# Reshaping an antibody interface against an SMI1/KNR4 family protein

The target was an SMI1/KNR4 family protein from Pseudomonadota, or possibly one domain of it. Its site combined a largely hydrophobic helix with neighboring strands and loops bearing several acidic residues.

Target sequence: MRRYHSHLGRDIVLTGGSARDLAPGQFGVLAIDGGAGGWSVVHKGPDGEVVELNNEMHFELPEEALGFVKELIGLMASEDPAA

Starting antibody Fv: VH: QVQLVQSGAEVKKPGSSVKVSCKASGGSLDRYVAGWVRQAPGQGLEWVGSVIPRLNNTNYARKFQGRVTITADKSSNIAYMELTSLRFEDTAVYYCARIKIAYSSSSSSGYYTESVVWGQGTTVTVSS VL: QSALTQPPSASGSPGQSVTISCTGTYNDVEFGDSVSWYQQHAGKVPKLMIFEFSKRASGVPDRFSGSKSGNTASLTVSGLQAEDEADYYCSSFDILRLKSVFGGGTKLTVL

Structure prediction before any mutation:
């Protein structure tokens, strides 16, 4: 089952499947062994290359993984204040 | 407008440790990459490691793995680099940098460094 | 040896153009997300000049330009001035892996 999230204009796919469920440019939160092995975070670039984030370490809970991706998106979407 | 102010110069003996601080003012470190780059006398720039304070996500250059620890204290807006088991060849100026990362949808490539603010550098001298 | 290869020196006369190359040692693996160029005058902190291969940082004169062709990024300084005499470093930063590398640097001399 896939669930789609949008954060600051970027798509995050929560899936029990693989990175093949991601379109180019999307972030993924992937269940390992249905979640028993934890949750990995990945990005599929515009060129289709998949990179595992968080130094390839997994999260125990899907909301932790989703939180990590949302914070990373926020870091990259932030504009410097008119400063 | 943001400034990075580093702790003062240090003279250390081989085998000891040093902890360099980098405080941001006029802006925060929280949603940026805090990077550490060193430069030995007469040599080029060398990446030591980086942290994203908000994510508590770190990585280090292979040659420093096991001897370096990079941390950040979001509440005080300070990043730290600690280097242990100091050697003569660790004599260098150590810079901290606040790195803004951005994403571009107008190209096929994606992510890039958009701006960098440098600290003034901290000279660490390892001497007997 | 650095994974990004730069010539150790370059030179030109005032008004001329000089191009500094930055070549990945093992195909494109060393270019991470993008290439940046830094200028460092003697005794000063480095300054970001070019990012994302070809975009000028704020306040950088348009006589500084960057480009990419294959496994080589290039920094071109046109209308060379005495103040352009400095060391220049290319750098690649893989933000998703939080991993960076610098080229060995190029000393630019204005004759």
């Amino acid at each position: 089952m896939r669930r789609y999230h949008s954060h600051l204009g970027r798509d995050i796919v929560l899936t029990g499947g693989s990175a093949r469920d991601l379109a180019p440019g999307q972030f993924g939160v992937l269940a390992i062994d249905g979640g028993a092995g934890g949750w990995s975070v990945v990005h599929k670039g515009p060129d289709g290359e998949v990179v595992e984030l968080n130094n390839e370490m997994h999260f125990e809970l899907p909301e932790e993984a989703l939180g990590f991706v949302k914070e990373l998106i926020g870091l990259m979407a932030s504009e410097d204040p008119a400063a | 407008q943001v400034q990075l102010v580093q702790s003062g110069a240090e003279v250390k003996k081989p085998g000891s440790s040093v902890k360099v601080s980098c405080k941001a003012s006029g802006g925060s470190l929280d949603r940026y990459v805090a990077g550490w780059v060193r430069q030995a006398p007469g040599q080029g720039l060398e990446w030591v490691g980086s942290v994203i304070p908000r994510l508590n996500n770190t990585n280090y250059a292979r040659k420093f793995q096991g001897r370096v620890t990079i941390t950040a204290d979001k509440s005080s807006n300070i990043a730290y680099m600690e280097l242990t088991s100091l050697r003569f060849e660790d004599t260098a100026v150590y810079y901290c940098a606040r790195i803004k990362i951005a994403y571009s949808s107008s190209s096929s490539s994606g992510y890039y460094t958009e701006s960098v603010v440098w600290g003034q550098g901290t000279t660490v001298t390892v001497s007997s | 040896q650095s994974a990004l290869t730069q010539p150790p020196s370059a030179s030109g006369s005032p008004g001329q153009s000089v191009t500094i190359s930055c070549t990945g040692t093992y195909n494109d693996v060393e270019f991470g997300d993008s290439v940046s160029w830094y200028q460092q005058h003697a005794g000063k902190v480095p300054k970001l000049m070019i990012f994302e291969f070809s975009k000028r940082a704020s306040g950088v004169p348009d006589r500084f330009s960057g480009s990419k062709s294959g496994n080589t990024a290039s920094l071109t300084v046109s209308g060379l001035q005495a103040e352009d005499e400095a060391d220049y470093y290319c750098s690649s930063f893989d933000i998703l892996r939080l991993k960076s590398v610098f080229g060995g640097g190029t000393k630019l001399t204005v004759l």

All structures and outcomes came from computational prediction, and none was confirmed by experiment. Numbering is sequential along each chain, with antibody residues marked heavy or light.

Initially, heavy Ile52, Arg54, Leu55, Ile101 and Tyr111 lay against the target helix between Phe68 and Met76, while light Leu96 and Arg97 covered the strand around target Val51. Each step modified the best design so far, called the parent sequence.

## Step 1

Heavy Ile52→Leu, Leu55→Ile and Arg98→Met came together. Heavy Ile52 had rested on target Leu75, heavy Leu55 on target Phe68, Glu71 and Leu72, and heavy Arg98 had grazed target Asp80. The combination was predicted to impair binding severely, and the antibody could not be placed reliably. Shifting side-chain branch points may have spoiled the fit against the helix, but no substitution was isolated.

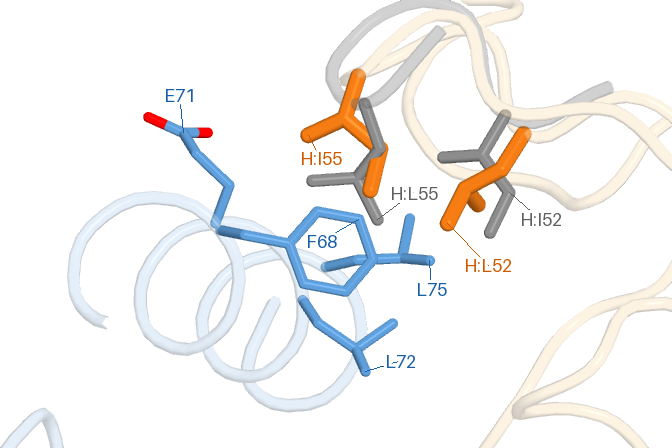
Heavy Leu55→Ile and Ile52→Leu, old side chains gray and new ones orange, with target Phe68, Glu71, Leu72 and Leu75 in blue. Here and below, any dashes link polar atoms that lie close in one sampled model; a bond that most other predictions lack is treated as absent in the text.

## Step 2

Heavy Leu55→Arg, Ile101→Phe and Tyr111→Leu altered three helix contacts. The leucine had touched target Phe68, Glu71 and Leu72, the isoleucine Leu75 and Met76, and the tyrosine Met76 and, with a hydrogen bond, His43. This set was computed to be strongly unfavorable. No dependable arrangement emerged, plausibly because a hydrophobic surface had been both reshaped and charged.

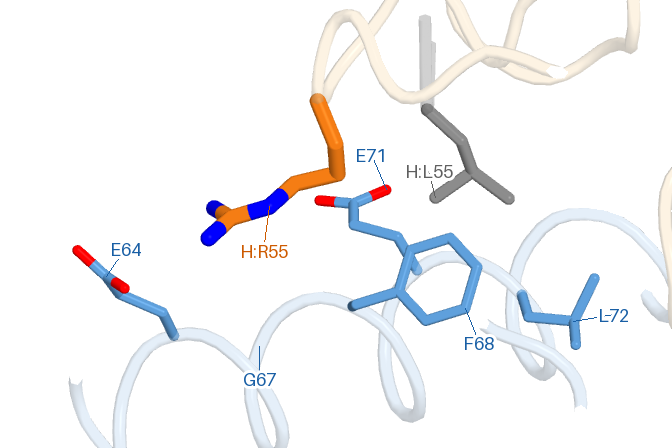
Heavy Leu55→Arg beside target Phe68, Glu71 and Leu72.

## Step 3

Heavy Arg54→Tyr replaced a side chain that lay against target Glu71 and formed a salt bridge with it. The substitution was expected to hurt badly. The binding orientation became uncertain, suggesting that a neutral ring could not stand in for the charge pair.

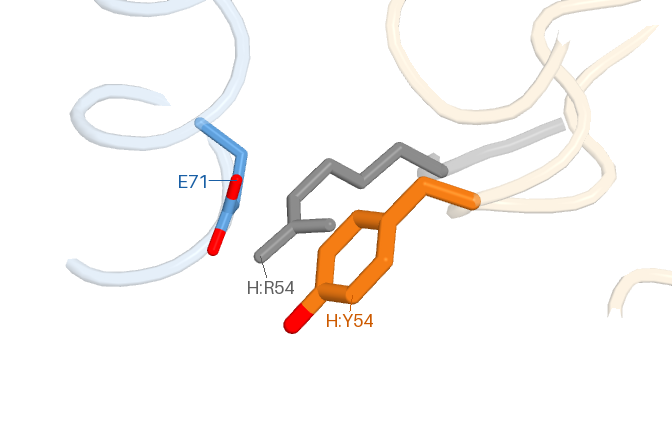
Heavy Arg54→Tyr overlaid on the parent's pose, with target Glu71.

## Step 4

Heavy Arg54→Asp reversed the charge of that same partner of target Glu71. It was predicted to be harmful, though less so than tyrosine, and again left the complex poorly defined. Losing the salt bridge could account for both results, but the contacts did not explain why aspartate cost less.

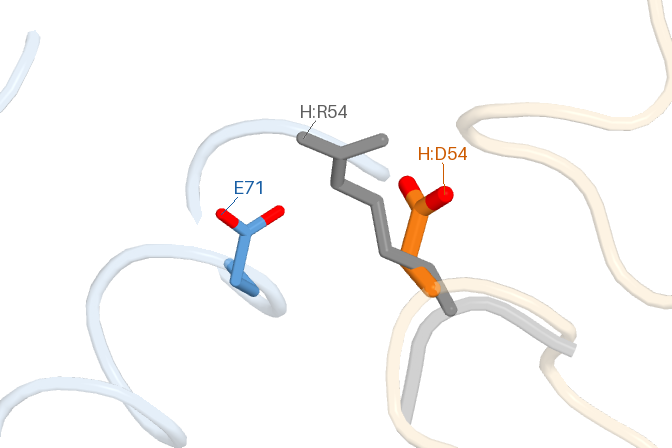
Heavy Arg54→Asp with target Glu71.

## Step 5

Heavy Thr58→Ala trimmed a residue whose backbone hydrogen-bonded to target Asn55. The change was predicted to be harmless but offered no gain, so it was not kept. The bond survived, as one made by backbone readily can, and heavy Asn57 added another to target Asn54.

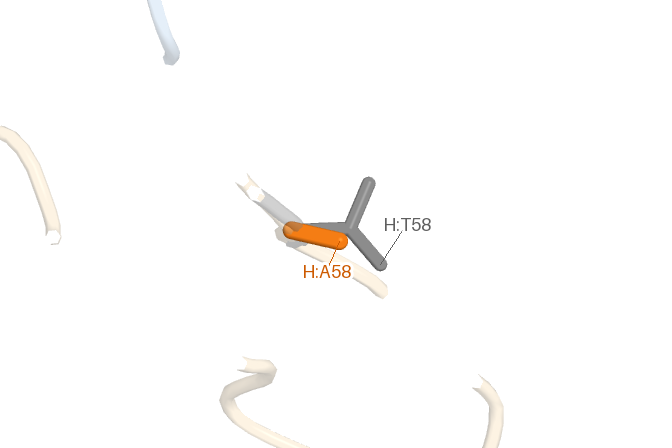
Heavy Thr58→Ala, with no target residue near enough to draw.

## Step 6

Light Leu96→Ser exchanged a side chain nestled against target His43, Val51 and Leu53. This was predicted to impair binding greatly, and no convincing docking remained. Serine was probably too small and polar to cover this patch.

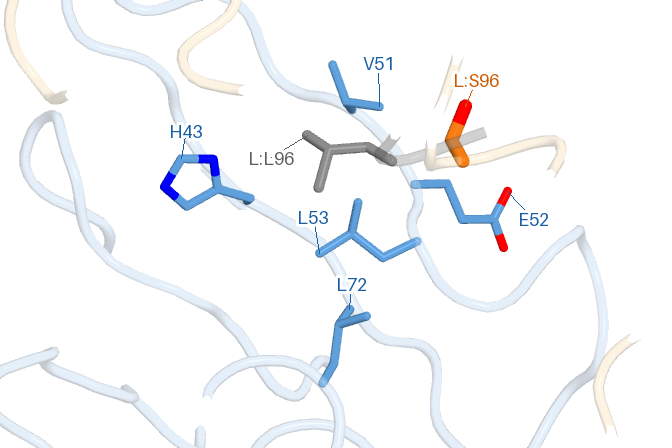
Light Leu96→Ser near target His43, Val51, Leu53 and Leu72.

## Step 7

Heavy Tyr32→Leu replaced a hydrogen-bond partner of target Asp80. The effect was computed to be neutral, and the parent sequence stayed. Leucine only brushed target Leu75, which also lost its packing with heavy Ile101, but a new salt bridge from heavy Arg98 to target Asp80 may have compensated.

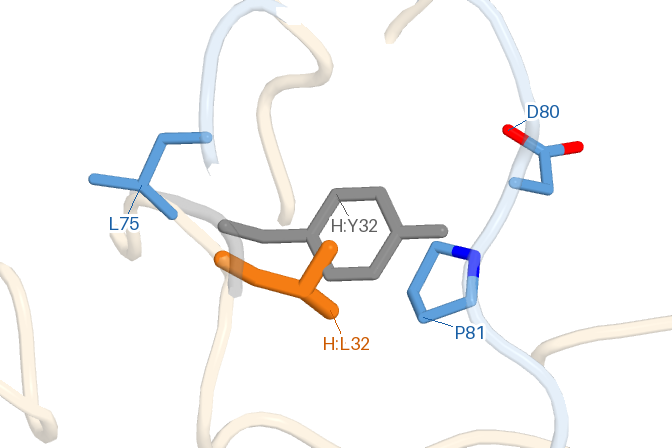
Heavy Tyr32→Leu with target Leu75, Asp80 and Pro81.

## Step 8

Heavy Ala102→Pro changed a CDR-H3 residue in marginal contact with target Met76. It was expected to help greatly and entered the parent sequence.

Proline itself made no persistent contact. Instead the antibody shifted, bringing heavy Arg31, Arg54 and Leu55 onto target Leu75, while heavy Tyr103 left target Arg10. Because proline restricts the backbone, it may have favored a loop shape that seated other residues better on the helix.

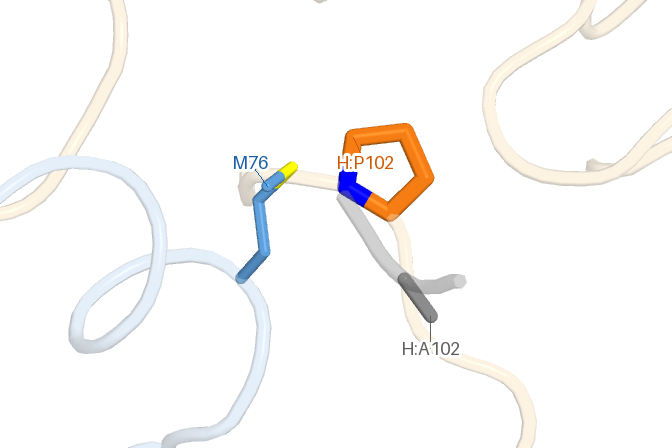
Heavy Ala102→Pro beside target Met76.

## Step 9

Heavy Arg31→His altered a residue that leaned on target Leu75 and hydrogen-bonded to target Ser78. The substitution was computed to be highly unfavorable. Histidine kept the packing but lost the bond, probably for lack of reach, and a new hydrogen bond from heavy Thr113 to target Asp80 evidently did not make up for it.

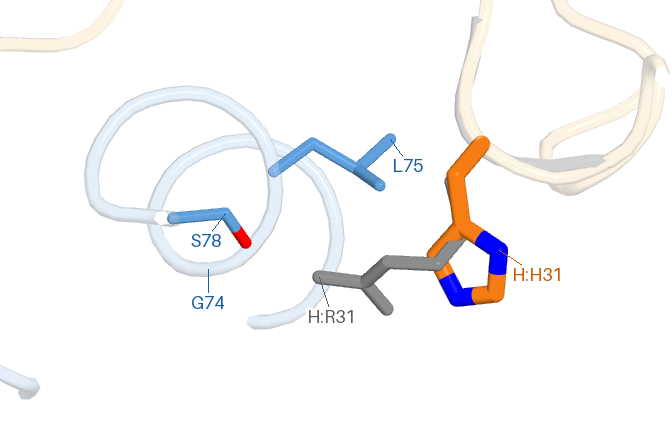
Heavy Arg31→His with target Gly74, Leu75 and Ser78.

## Step 10

Heavy Tyr103→Arg replaced a ring that now skimmed target Met76, Ser78 and Glu79. Predicted to improve binding, it was carried forward. Arginine hydrogen-bonded to the backbone of target Ser78, and both it and heavy Lys100 formed salt bridges with target Asp80. A long, positive side chain likely suited this acidic loop.

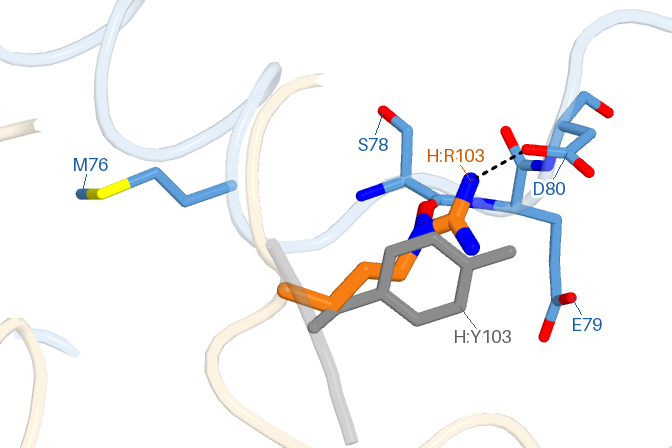
Heavy Tyr103→Arg with target Met76, Ser78, Glu79 and Asp80.

## Step 11

Heavy Arg31→Gly and Pro102→Arg accompanied light Leu96→Tyr. On the target, the outgoing arginine had engaged Leu75 and Ser78, the proline had grazed Met76, and the leucine had covered His43 and Leu53. Together the substitutions were expected to hurt.

In a shifted pose, heavy Arg102 hydrogen-bonded to the target backbone at Ala77 and Ser78, and light Tyr96 additionally reached target Phe27. However, heavy Gly31 scarcely met target Leu75, heavy Arg54 and Leu55 came off it, and heavy Lys100 lost its salt bridge. Those losses may have outweighed the gains, though no single substitution could be blamed.

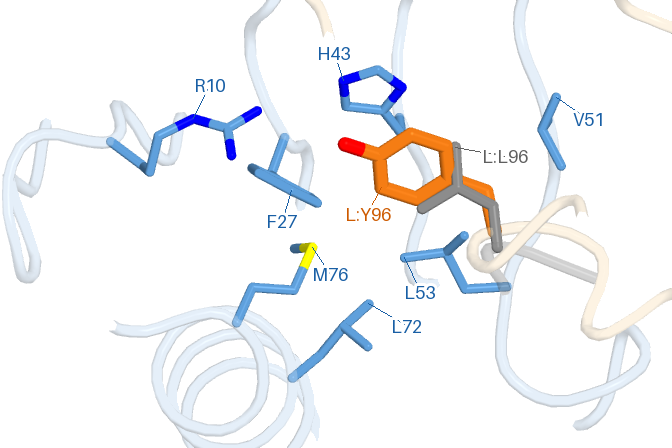
Light Leu96→Tyr among target Phe27, His43, Val51, Leu53, Leu72 and Met76.

## Step 12

Light Leu96→Tyr was next combined with heavy Pro102→Gln and Arg103→Phe. The leucine had contacted target His43 and Leu53, the proline had brushed Met76, and the arginine had bonded to Ser78 and Asp80. The trio was computed to be favorable and became the parent sequence.

The antibody moved again. Heavy Phe103 settled against target Arg10, Phe27, Ile73 and Met76, sharing a backbone-to-backbone hydrogen bond with the last. Heavy Gln102 bonded to the target backbone at Met76 and Ala77, while light Tyr96 spanned target Phe27, His43, Val51, Leu53, Leu72 and Met76. Broad aromatic packing probably more than repaid the lost salt bridge, but the credit belonged to the combination.

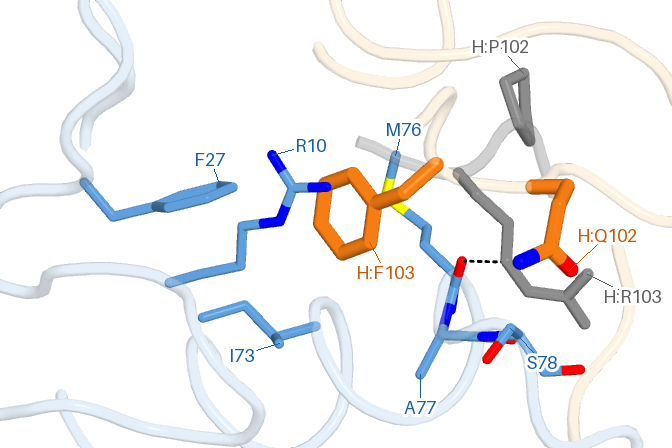
Heavy Arg103→Phe and Pro102→Gln, with the old binder overlaid on the new pose, beside target Arg10, Phe27, Ile73, Met76, Ala77 and Ser78.

## Step 13

Heavy Gln102→Ser shortened the residue that bonded to target Met76 and Ala77 and rested on Ser78. This was expected neither to help nor to hurt, and glutamine stayed. Serine hardly reached target Met76, and heavy Ile101 lost its packing there too, so glutamine's hydrogen bonds apparently contributed little.

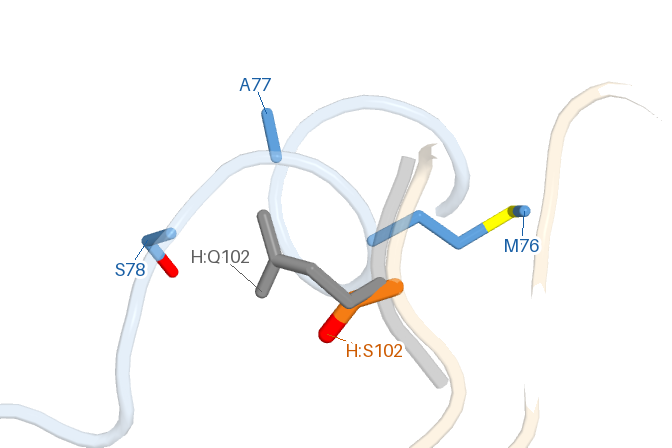
Heavy Gln102→Ser with target Met76, Ala77 and Ser78.

## Step 14

Heavy Ser104→Gln lengthened a residue at the fringe of target Arg10. It was predicted to be harmless, without a benefit to carry forward. The new hydrogen bond to target Arg10 came from the antibody backbone, suggesting that the longer side chain had little to do.

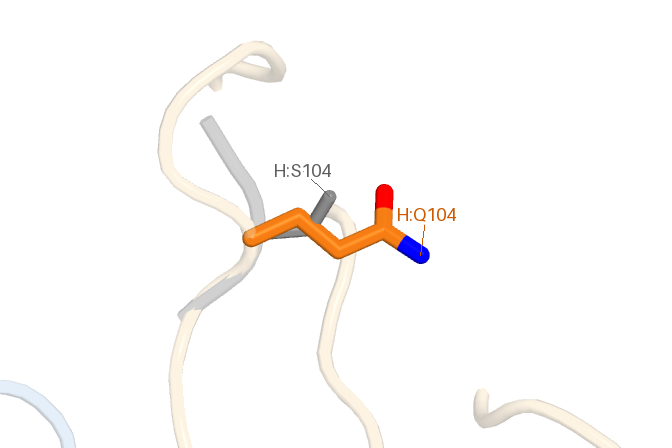
Heavy Ser104→Gln, with no target residue close enough to show.

## Step 15

Heavy Arg54→Glu and Asn57→Lys were joined by light Tyr96→His. The arginine had paired with target Glu71, the asparagine had touched Phe68, and the tyrosine had covered the patch around His43. The set was predicted to be very harmful and yielded no trustworthy complex. Charge repulsion at target Glu71 and a smaller, more polar ring were plausible but inseparable causes.

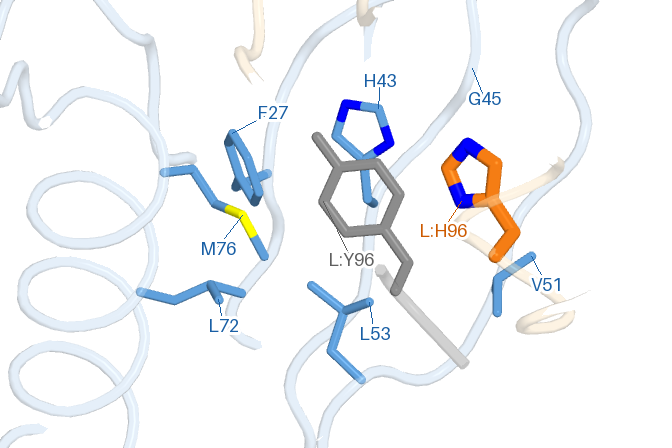
Light Tyr96→His among target Phe27, His43, Val51, Leu53, Leu72 and Met76.

## Step 16

Heavy Arg31→Glu, Arg54→Tyr and Asn59→Arg were made together. On the target, the first arginine had engaged Leu75 and the Gly74 backbone, the second had paired with Glu71, and the asparagine had grazed Asn55. The combination was predicted to impair binding sharply, leaving the placement unresolved. Heavy Arg54→Tyr may have sufficed, given step 3, although the others could have contributed.

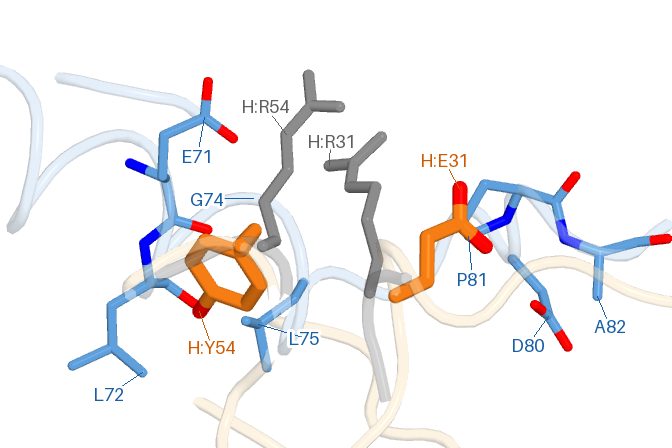
Heavy Arg31→Glu and Arg54→Tyr overlaid on the parent's pose, near target Glu71, Gly74, Leu75 and Asp80.

## Step 17

Light Arg97→Ser replaced a residue that formed a salt bridge with target Glu49 and lay across target Val51. This was computed to be unfavorable. Serine retained only a glancing contact with the valine, and although heavy Thr58 regained its backbone bond to target Asn55, arginine's charge and length seemed to matter more.

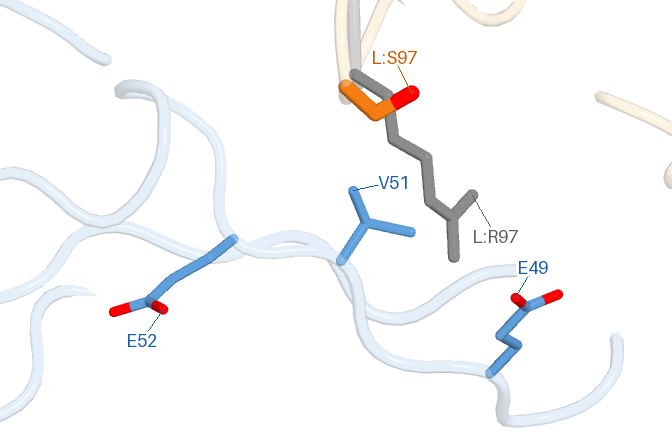
Light Arg97→Ser with target Glu49, Val51 and Glu52.

## The resulting design

The best design came from step 12: VH: QVQLVQSGAEVKKPGSSVKVSCKASGGSLDRYVAGWVRQAPGQGLEWVGSVIPRLNNTNYARKFQGRVTITADKSSNIAYMELTSLRFEDTAVYYCARIKIQFSSSSSSGYYTESVVWGQGTTVTVSS VL: QSALTQPPSASGSPGQSVTISCTGTYNDVEFGDSVSWYQQHAGKVPKLMIFEFSKRASGVPDRFSGSKSGNTASLTVSGLQAEDEADYYCSSFDIYRLKSVFGGGTKLTVL

It differed from the start by heavy Ala102→Gln, heavy Tyr103→Phe and light Leu96→Tyr. Together these were predicted to improve binding greatly, with a confidently modelled interface.

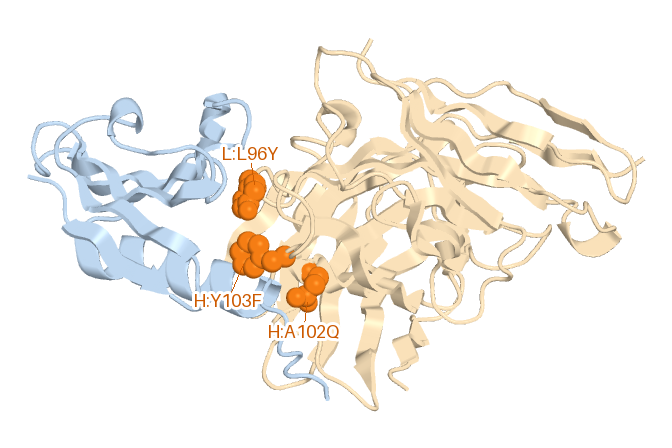
The final complex, target pale blue and antibody pale orange, with side chains that differ from the start as orange spheres.

## What the target wanted

The predictions favored a hydrophobic center, with aromatic rings at heavy 103 and light 96 meeting target Phe27 and Met76, supported along the helix by heavy Leu55, Ile101 and Tyr111. Around it they favored long, positive side chains: heavy Arg54 for target Glu71, light Arg97 for target Glu49, and heavy Arg31 for target Leu75 and nearby hydrogen-bond acceptors.

Heavy 102 appeared to depend on context, with proline helpful early and glutamine or serine equally acceptable later. Heavy 32, 58 and 104 each tolerated the one substitution tried. The predictions argued against replacing those three arginines, putting a small polar residue at light 96 or, on evidence from combined substitutions only, disturbing the hydrophobic contacts along the helix.